Target, a DUF1990 domain-containing protein from Mycobacteroides: MRPRALTYGPAGATCPGQHGWPATPSDLRRFEQTICLGRGDDIWRTAAHAVLHWEVKRRSGFRVAPDRPVSEGAEFLISFGWGRLAVHEPVRIVAVAATDTRRGFAYGTLPGHPVSGEEAFIVHRDDDGTVFLTLRSLTQPAPSGFWRTMFPALLLAQKVFRRRYLKSLLP

Starting nanobody, numbered sequentially along its chain: QVQLQESGGGLVQAGGSLRLSCAASGNISGIDYMGWYRQAPGKEREFVAGIMDDDTLYADSVKGRFTISRDNAKNTVYLQMNSLKPEDTAVYYCAAFDLRGFELYWGQGTQVTVSS

All structures and binding effects described here are computed predictions, not measurements.

## Variant 1

Do the binder swaps Thr56→Ala in CDR2 and Gly101→Asn and Phe102→Asn in CDR3 improve, impair or maintain binding?

Prediction: They likely maintain it, so the starting design remains the baseline. Position 56 loses a backbone hydrogen bond to target Lys159, and position 102 keeps target Trp147 but lets go of Phe146. Asn101 settles against target Leu85, so gains and losses may cancel.

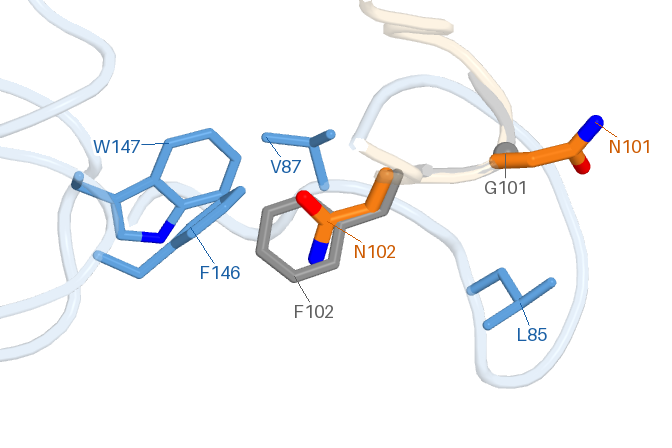
Phe102→Asn and Gly101→Asn near target Leu85, Phe146 and Trp147, with old side chains gray, new ones orange and target residues blue. Only one of the repeated predictions is pictured each time, with dashes for its possible hydrogen bonds; some don't hold up in repeat predictions, and the text doesn't count them.

## Variant 2

Should Arg100→Tyr in CDR3 be considered a downgrade from the baseline?

Prediction: No, essentially a lateral move, and the baseline stands. Arginine lies against the target's Phe80, Gly81 and Trp82. Tyrosine might suit those aromatic neighbours, but the variant cannot be placed reliably enough to tell.

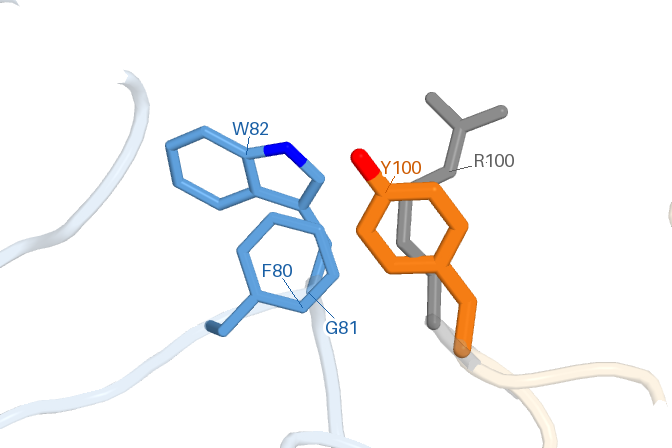
Arg100→Tyr beside target Phe80, Gly81 and Trp82.

## Variant 3

With Gly50→Ser and Leu57→Tyr in CDR2, does the binder gain or lose affinity?

Prediction: It loses affinity. In the baseline, Gly50 grazes target Leu156, while Leu57 rests on Pro152, Leu155 and Leu156 of a target helix. Both replacements are larger and more polar, which may suit this greasy surface poorly, though the new binding position is uncertain.

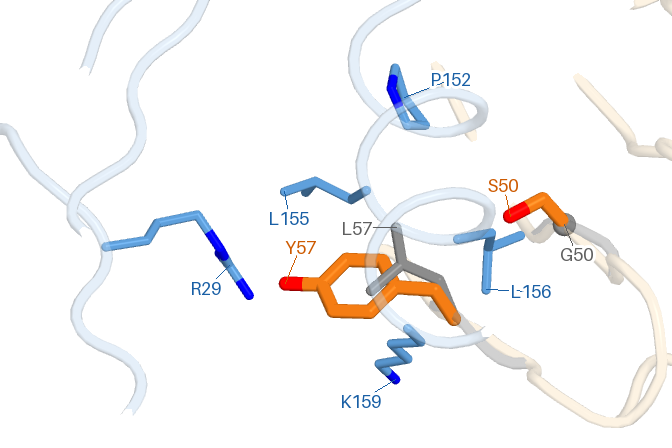
Leu57→Tyr and Gly50→Ser, overlaid on the earlier pose, near target Pro152, Leu155 and Leu156.

## Variant 4

How does Leu57→Met alone alter the way the binder recognises the target?

Prediction: Recognition worsens. Methionine is still hydrophobic, but longer and more flexible. No dependable pose emerges, so it is only an inference that target Pro152, Leu155 and Leu156 prefer leucine's branched shape.

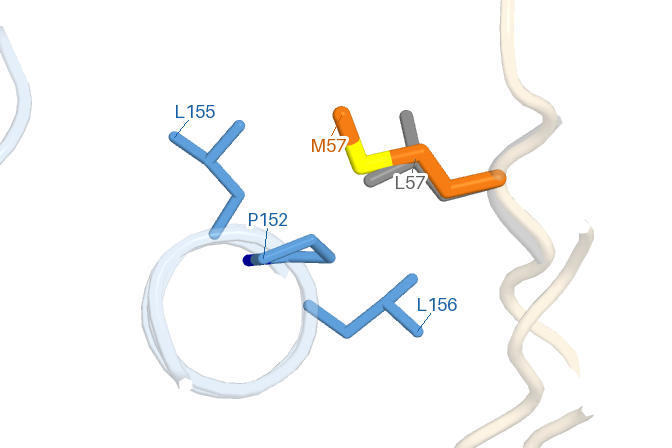
Leu57→Met beside target Pro152, Leu155 and Leu156.

## Variant 5

Were the binder to carry Asp55→Phe in CDR2, how would it fare against the baseline?

Prediction: Likely far better, and this becomes the baseline. Aspartate touches target Lys159 and forms a salt bridge with Arg163. Phenylalanine lies against both and adds Val160, probably benefiting from the hydrocarbon stems of the two charged side chains. The binder's Asp54 takes over the salt bridge, and its Trp106 gains target Thr149.

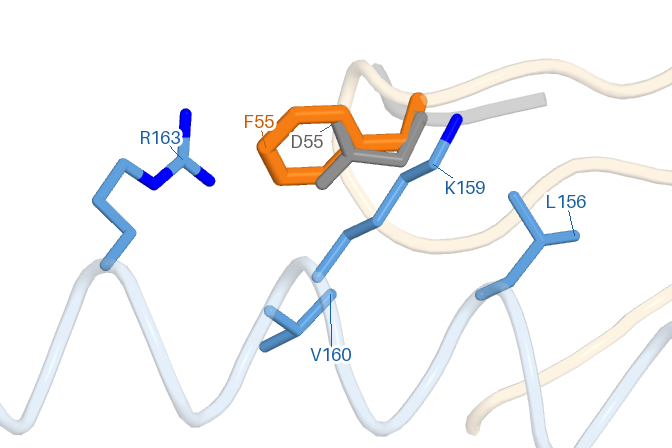
Asp55→Phe among target Lys159, Val160 and Arg163.

## Variant 6

Do Met52→Pro and Asp54→Thr in CDR2, with Phe102→Val in CDR3, improve, impair or maintain binding?

Prediction: They likely impair it severely. In the baseline, Met52 covers target Leu156, Ala157 and Val160, Asp54 pairs with Arg163, and Phe102 meets Val87 and Trp147. Proline could distort the loop and threonine lacks the charge, but the pose is unresolved and no single swap can be blamed.

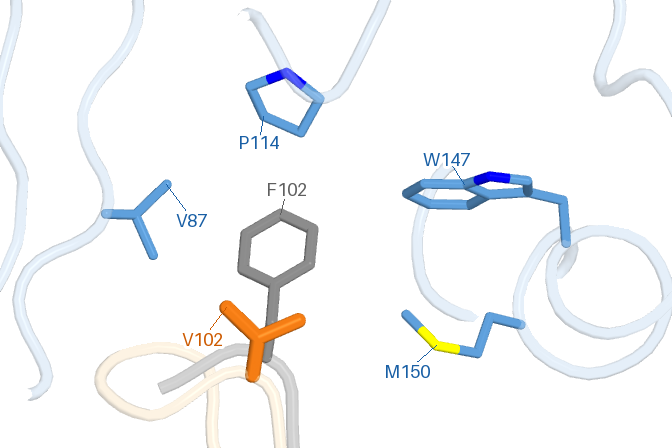
Phe102→Val, overlaid on the earlier pose, near target Val87, Trp147 and Met150.

## Variant 7

Is Tyr33→Phe in CDR1, with Phe102→Ala in CDR3, a downgrade from the baseline?

Prediction: No, an upgrade, and both swaps carry forward. The ring at 33 stays on target Ala153 and Leu156, nonpolar partners with little use for a hydroxyl. Ala102 keeps target Trp147 but gives up Val87, and the binder's Trp106 leaves target Thr149. These contacts do not readily explain the gain.

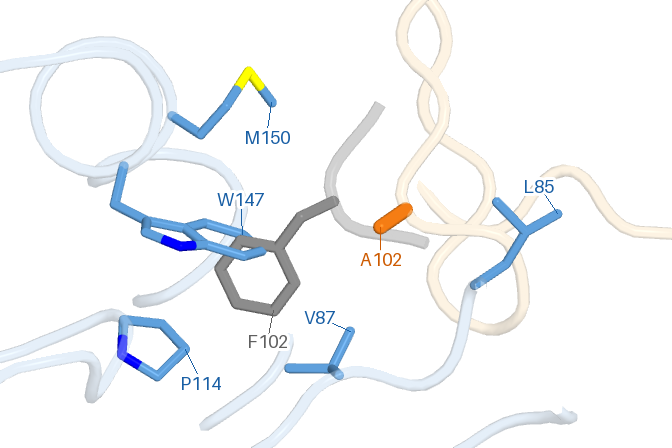
Phe102→Ala near target Val87, Trp147 and Met150.

## Variant 8

With Asp53→Asn and Leu57→Ile in CDR2 and Arg100→Thr in CDR3, does affinity rise or fall?

Prediction: It falls. Ile57 keeps leucine's three partners, but Asn53 only brushes target Val160, which aspartate contacts more fully. Thr100 trades target Phe80 and Trp82 for Gly81. Any of the three swaps could contribute.

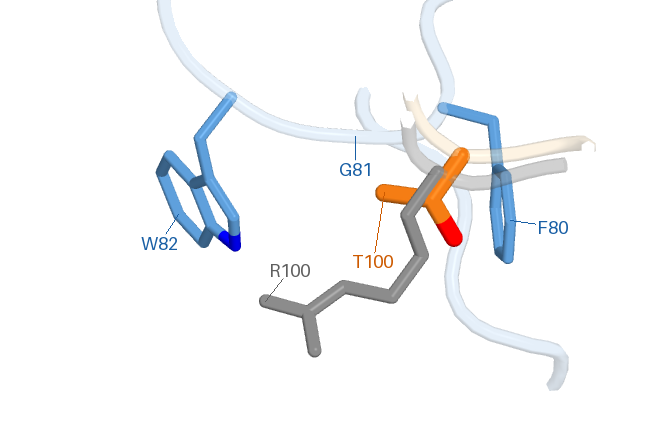
Arg100→Thr beside target Phe80, Gly81 and Trp82.

## Variant 9

How do Arg100→Gly, Glu103→Val and Leu104→Ala, all in CDR3, alter recognition?

Prediction: Recognition improves, and all three join the baseline. Where arginine leans on target Phe80 and Trp82, glycine skims residues 80–82 and 85–87. Val103 brushes target Phe146, whereas glutamate has no steady partner, and Ala104 retains Phe146 and Met150. The binder's Phe97 gains target Ala153 and its Trp106 regains Thr149, so trimming side chains may let the loop sit closer.

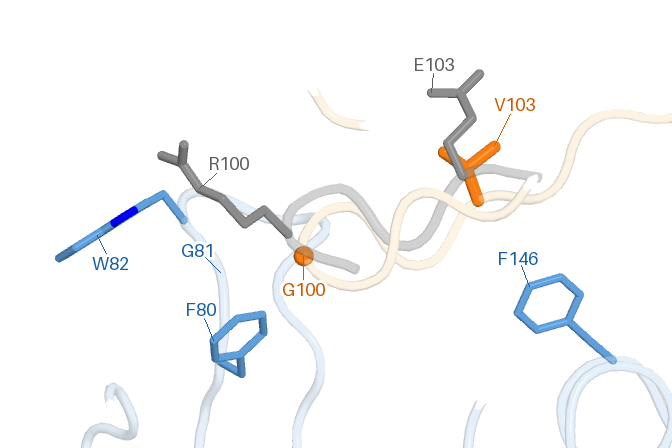
Arg100→Gly and Glu103→Val near target Phe80, Gly81, Trp82 and Phe146.

## Variant 10

How would a binder carrying Leu57→Val in CDR2 and Ala104→Trp in CDR3 fare against the baseline?

Prediction: Likely far worse. The shorter valine keeps target Leu156 but no longer reaches Pro152 or Leu155. Trp104 adds target Ala153 to Phe146 and Met150, and the binder's Leu99 gains Ala157. However, the binder's Phe97 and Trp106 lose target Ala153 and Thr149 respectively, suggesting that the bulky ring displaces its neighbours.

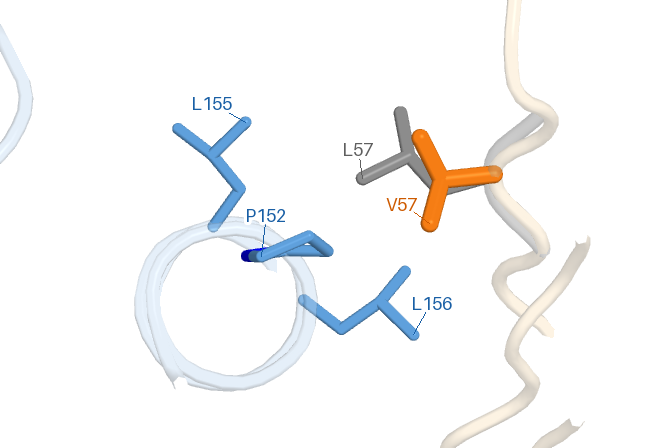
Leu57→Val beside target Pro152, Leu155 and Leu156.

## Variant 11

Do Asp53→Thr and Thr56→His in CDR2 improve, impair or maintain binding?

Prediction: They likely impair it. In the current baseline, Asp53 contacts target Val160 and pairs with Arg163. Threonine forfeits the salt bridge and only grazes Val160, while His56 stays as marginal as threonine near target Leu156 and Lys159. New contacts from binder Met52 to target Ala153 and binder Ala102 to target Phe146 apparently do not compensate.

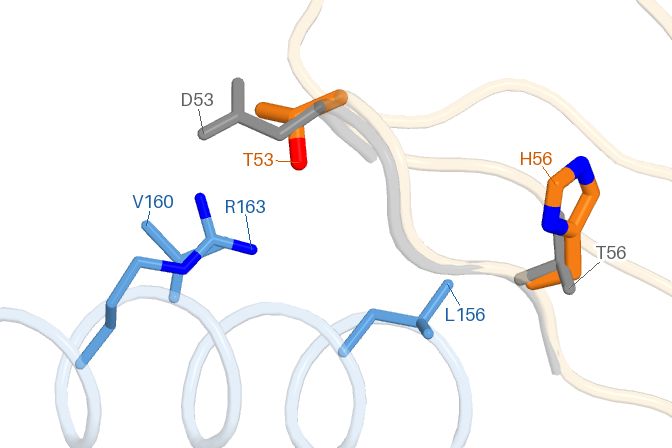
Asp53→Thr and Thr56→His near target Leu156, Val160 and Arg163.

## Variant 12

Should Asp53→Gln in CDR2, with Phe97→Leu in CDR3, count as a downgrade?

Prediction: No, an upgrade, and it becomes the baseline. Gln53 holds target Val160 without the Arg163 salt bridge, so that charge pair appears dispensable at 53. Leu97 keeps target Phe146 and Met150 but releases Trp147 and Ala153, while the binder's Leu99 picks up Trp147. The two leucines may share this hydrophobic surface more comfortably, though neither swap is tested alone.

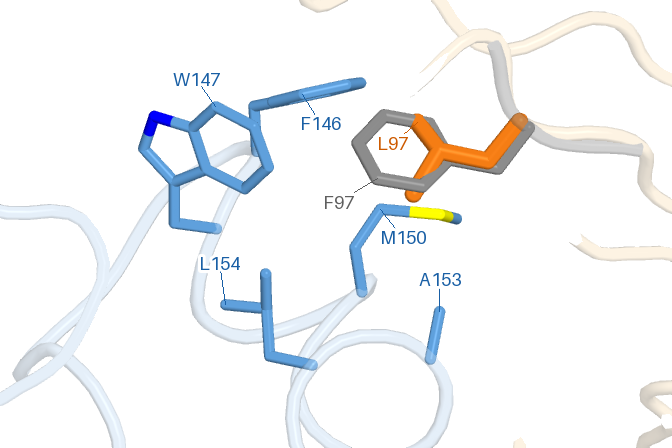
Phe97→Leu among target Phe146, Trp147, Met150 and Ala153.

## Variant 13

With Gln53→Tyr and Phe55→Thr in CDR2 and Val103→Gln in CDR3, is affinity gained or lost?

Prediction: Much of it is lost. Tyr53 still meets target Val160, and Gln103 still just brushes Phe146. The clearest change is at 55, where threonine keeps target Lys159 and adds Leu156 but abandons Val160 and Arg163. Losing the ring is a plausible cause, given its predicted benefit in variant 5.

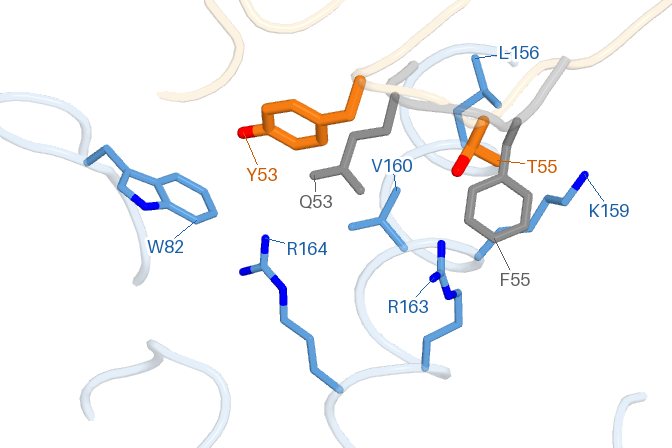
Phe55→Thr and Gln53→Tyr near target Leu156, Lys159, Val160 and Arg163.

## Variant 14

How do Phe33→Leu in CDR1, Ile51→Tyr in CDR2 and Leu97→Ile in CDR3 alter recognition?

Prediction: Recognition worsens sharply. Leu33 keeps target Ala153 and Leu156, and position 51 remains peripheral. Ile97 holds target Met150 but exchanges Phe146 for Ala153. The binder's Leu99 loses target Phe80 and Trp147, and its Trp106 loses Thr149, suggesting that CDR3 sits less snugly even though the new side chains are largely hydrophobic.

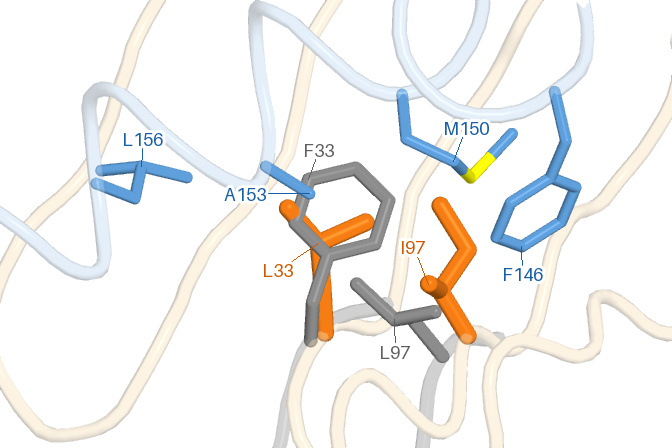
Leu97→Ile and Phe33→Leu near target Phe146, Met150, Ala153 and Leu156.

## Variant 15

Were CDR3 to carry Leu97→Lys and Gly100→Asp, how would the binder fare against the baseline?

Prediction: Likely far worse. Leu97 rests on target Phe146 and Met150, and Gly100 runs lightly along the mostly nonpolar residues from Phe80 to Val87. Burying charges there could be costly, but no trustworthy pose is available to show it.

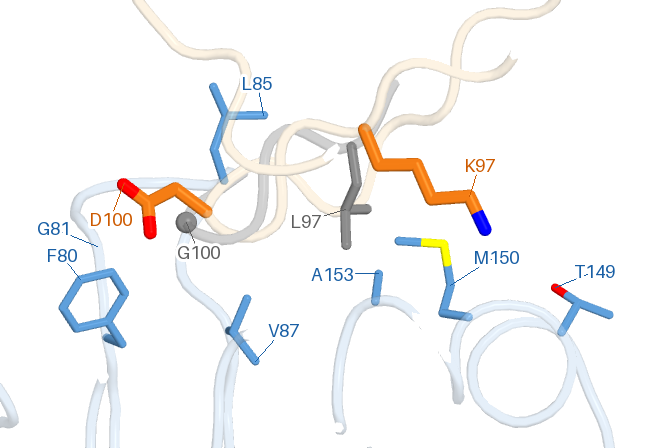
Gly100→Asp and Leu97→Lys, overlaid on the earlier pose, near target Phe80, Gly81, Val87 and Met150.

## Variant 16

Do Asp54→Asn in CDR2 and Gly100→Asn in CDR3 improve, impair or maintain binding?

Prediction: They likely impair it. Neutral Asn54 loses the salt bridge to target Arg163 and finds no steady replacement. Asn100 presses on target Gly81 in place of glycine's broad, light contact, and the binder's Leu99 comes away from target Phe80 and Trp147. Either swap could be responsible.

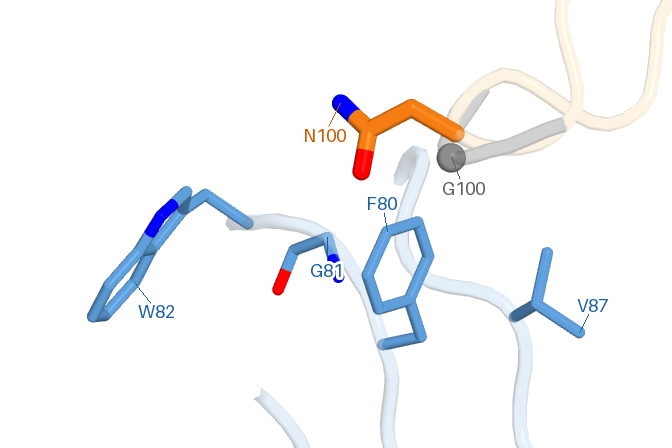
Gly100→Asn near target Phe80, Gly81, Trp82 and Val87.

## Variant 17

Is Gln53→Phe in CDR2, with Ala104→Met in CDR3, a downgrade from the baseline?

Prediction: Yes, a large one. Phe53 touches target Val160, just as glutamine does. Met104 keeps target Met150 but loses Phe146, and the binder's Leu97, Leu99 and Trp106 lose target Phe146, Trp147 and Met150 respectively. The longer side chain at 104 may prop the loop away.

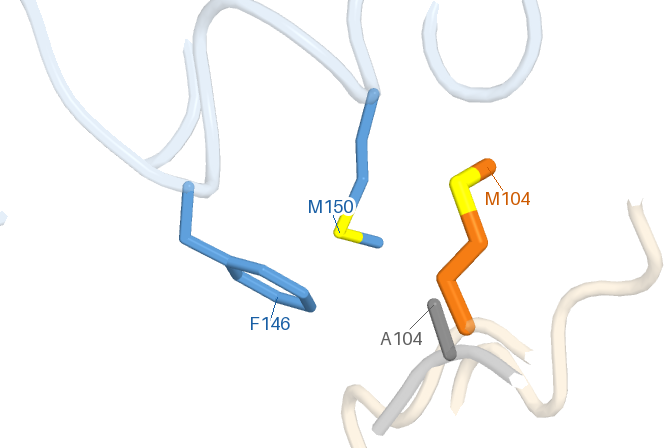
Ala104→Met beside target Phe146 and Met150.

## Variant 18

With Asp54→Tyr in CDR2 and Ala104→Leu in CDR3, does the binder gain or lose affinity?

Prediction: It loses affinity. The binder adopts a different pose, in which neither new residue has a steady partner. The salt bridge from 54 to target Arg163 is gone, as is the contact from 104 to Phe146 and Met150. Earlier baselines accommodate Leu104, so its size alone is an incomplete explanation.

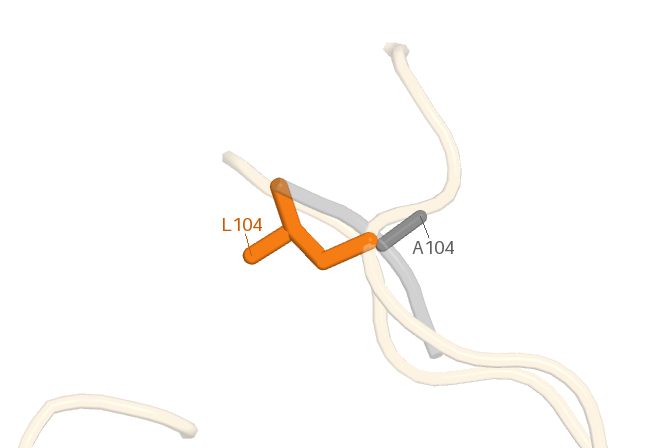
Ala104→Leu, with the old binder overlaid on the new pose and no target residue close enough to draw.

## The resulting design

Which design comes out on top?

Variant 12 does, with a confidently modelled interface and far better predicted binding than the start. It carries Tyr33→Phe, Asp53→Gln, Asp55→Phe, Phe97→Leu, Arg100→Gly, Phe102→Ala, Glu103→Val and Leu104→Ala.

Its sequence is: QVQLQESGGGLVQAGGSLRLSCAASGNISGIDFMGWYRQAPGKEREFVAGIMQDFTLYADSVKGRFTISRDNAKNTVYLQMNSLKPEDTAVYYCAALDLGGAVAYWGQGTQVTVSS

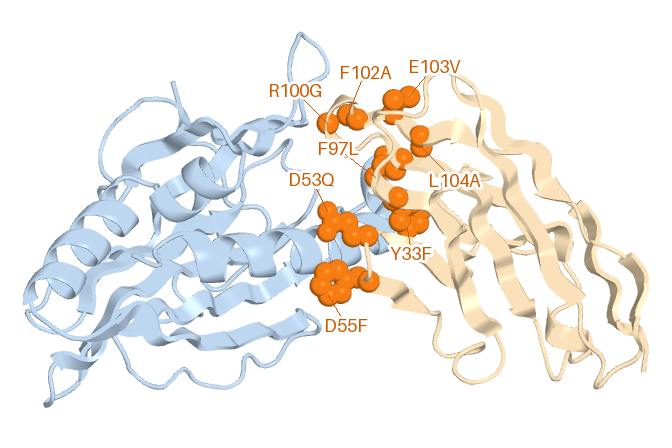
The final complex, with the target pale blue, the binder pale orange and side chains that differ from the start shown as orange spheres.

## What the target wants

What do the predictions favor in a binder?

They favor close hydrophobic cover of the helical surface from target Phe146 to Arg163. The best-supported choices are in the binder's CDR2: an aromatic ring at 55 across target Lys159, Val160 and Arg163, and leucine at 57 on Pro152, Leu155 and Leu156. Beside them, binder Asp54 supplies a negative charge for target Arg163, while binder Met52 and Gln53 share target Val160. The binder's Phe33 covers target Ala153 and Leu156.

In CDR3, the predictions favor leucines flanked by small residues, although this evidence comes from combined swaps. Binder Leu97 and Ala104 meet target Phe146 and Met150, binder Leu99 reaches target Phe80, Trp147 and Phe161, and binder Gly100 and Ala102 keep the loop slim. The framework helps too: binder Phe47 rests on target Pro152, binder Trp106 lies on target Thr149 and Met150, and binder Tyr37 hydrogen-bonds to the backbone of target Thr149.

The predictions argue against replacing Leu57 or Phe55 and, less directly, against removing the charge at 54, putting a ring at 53, introducing charge at 97 and 100 together, or adding bulk at 104 once the loop is trimmed. Fit appears to matter more than hydrophobicity alone.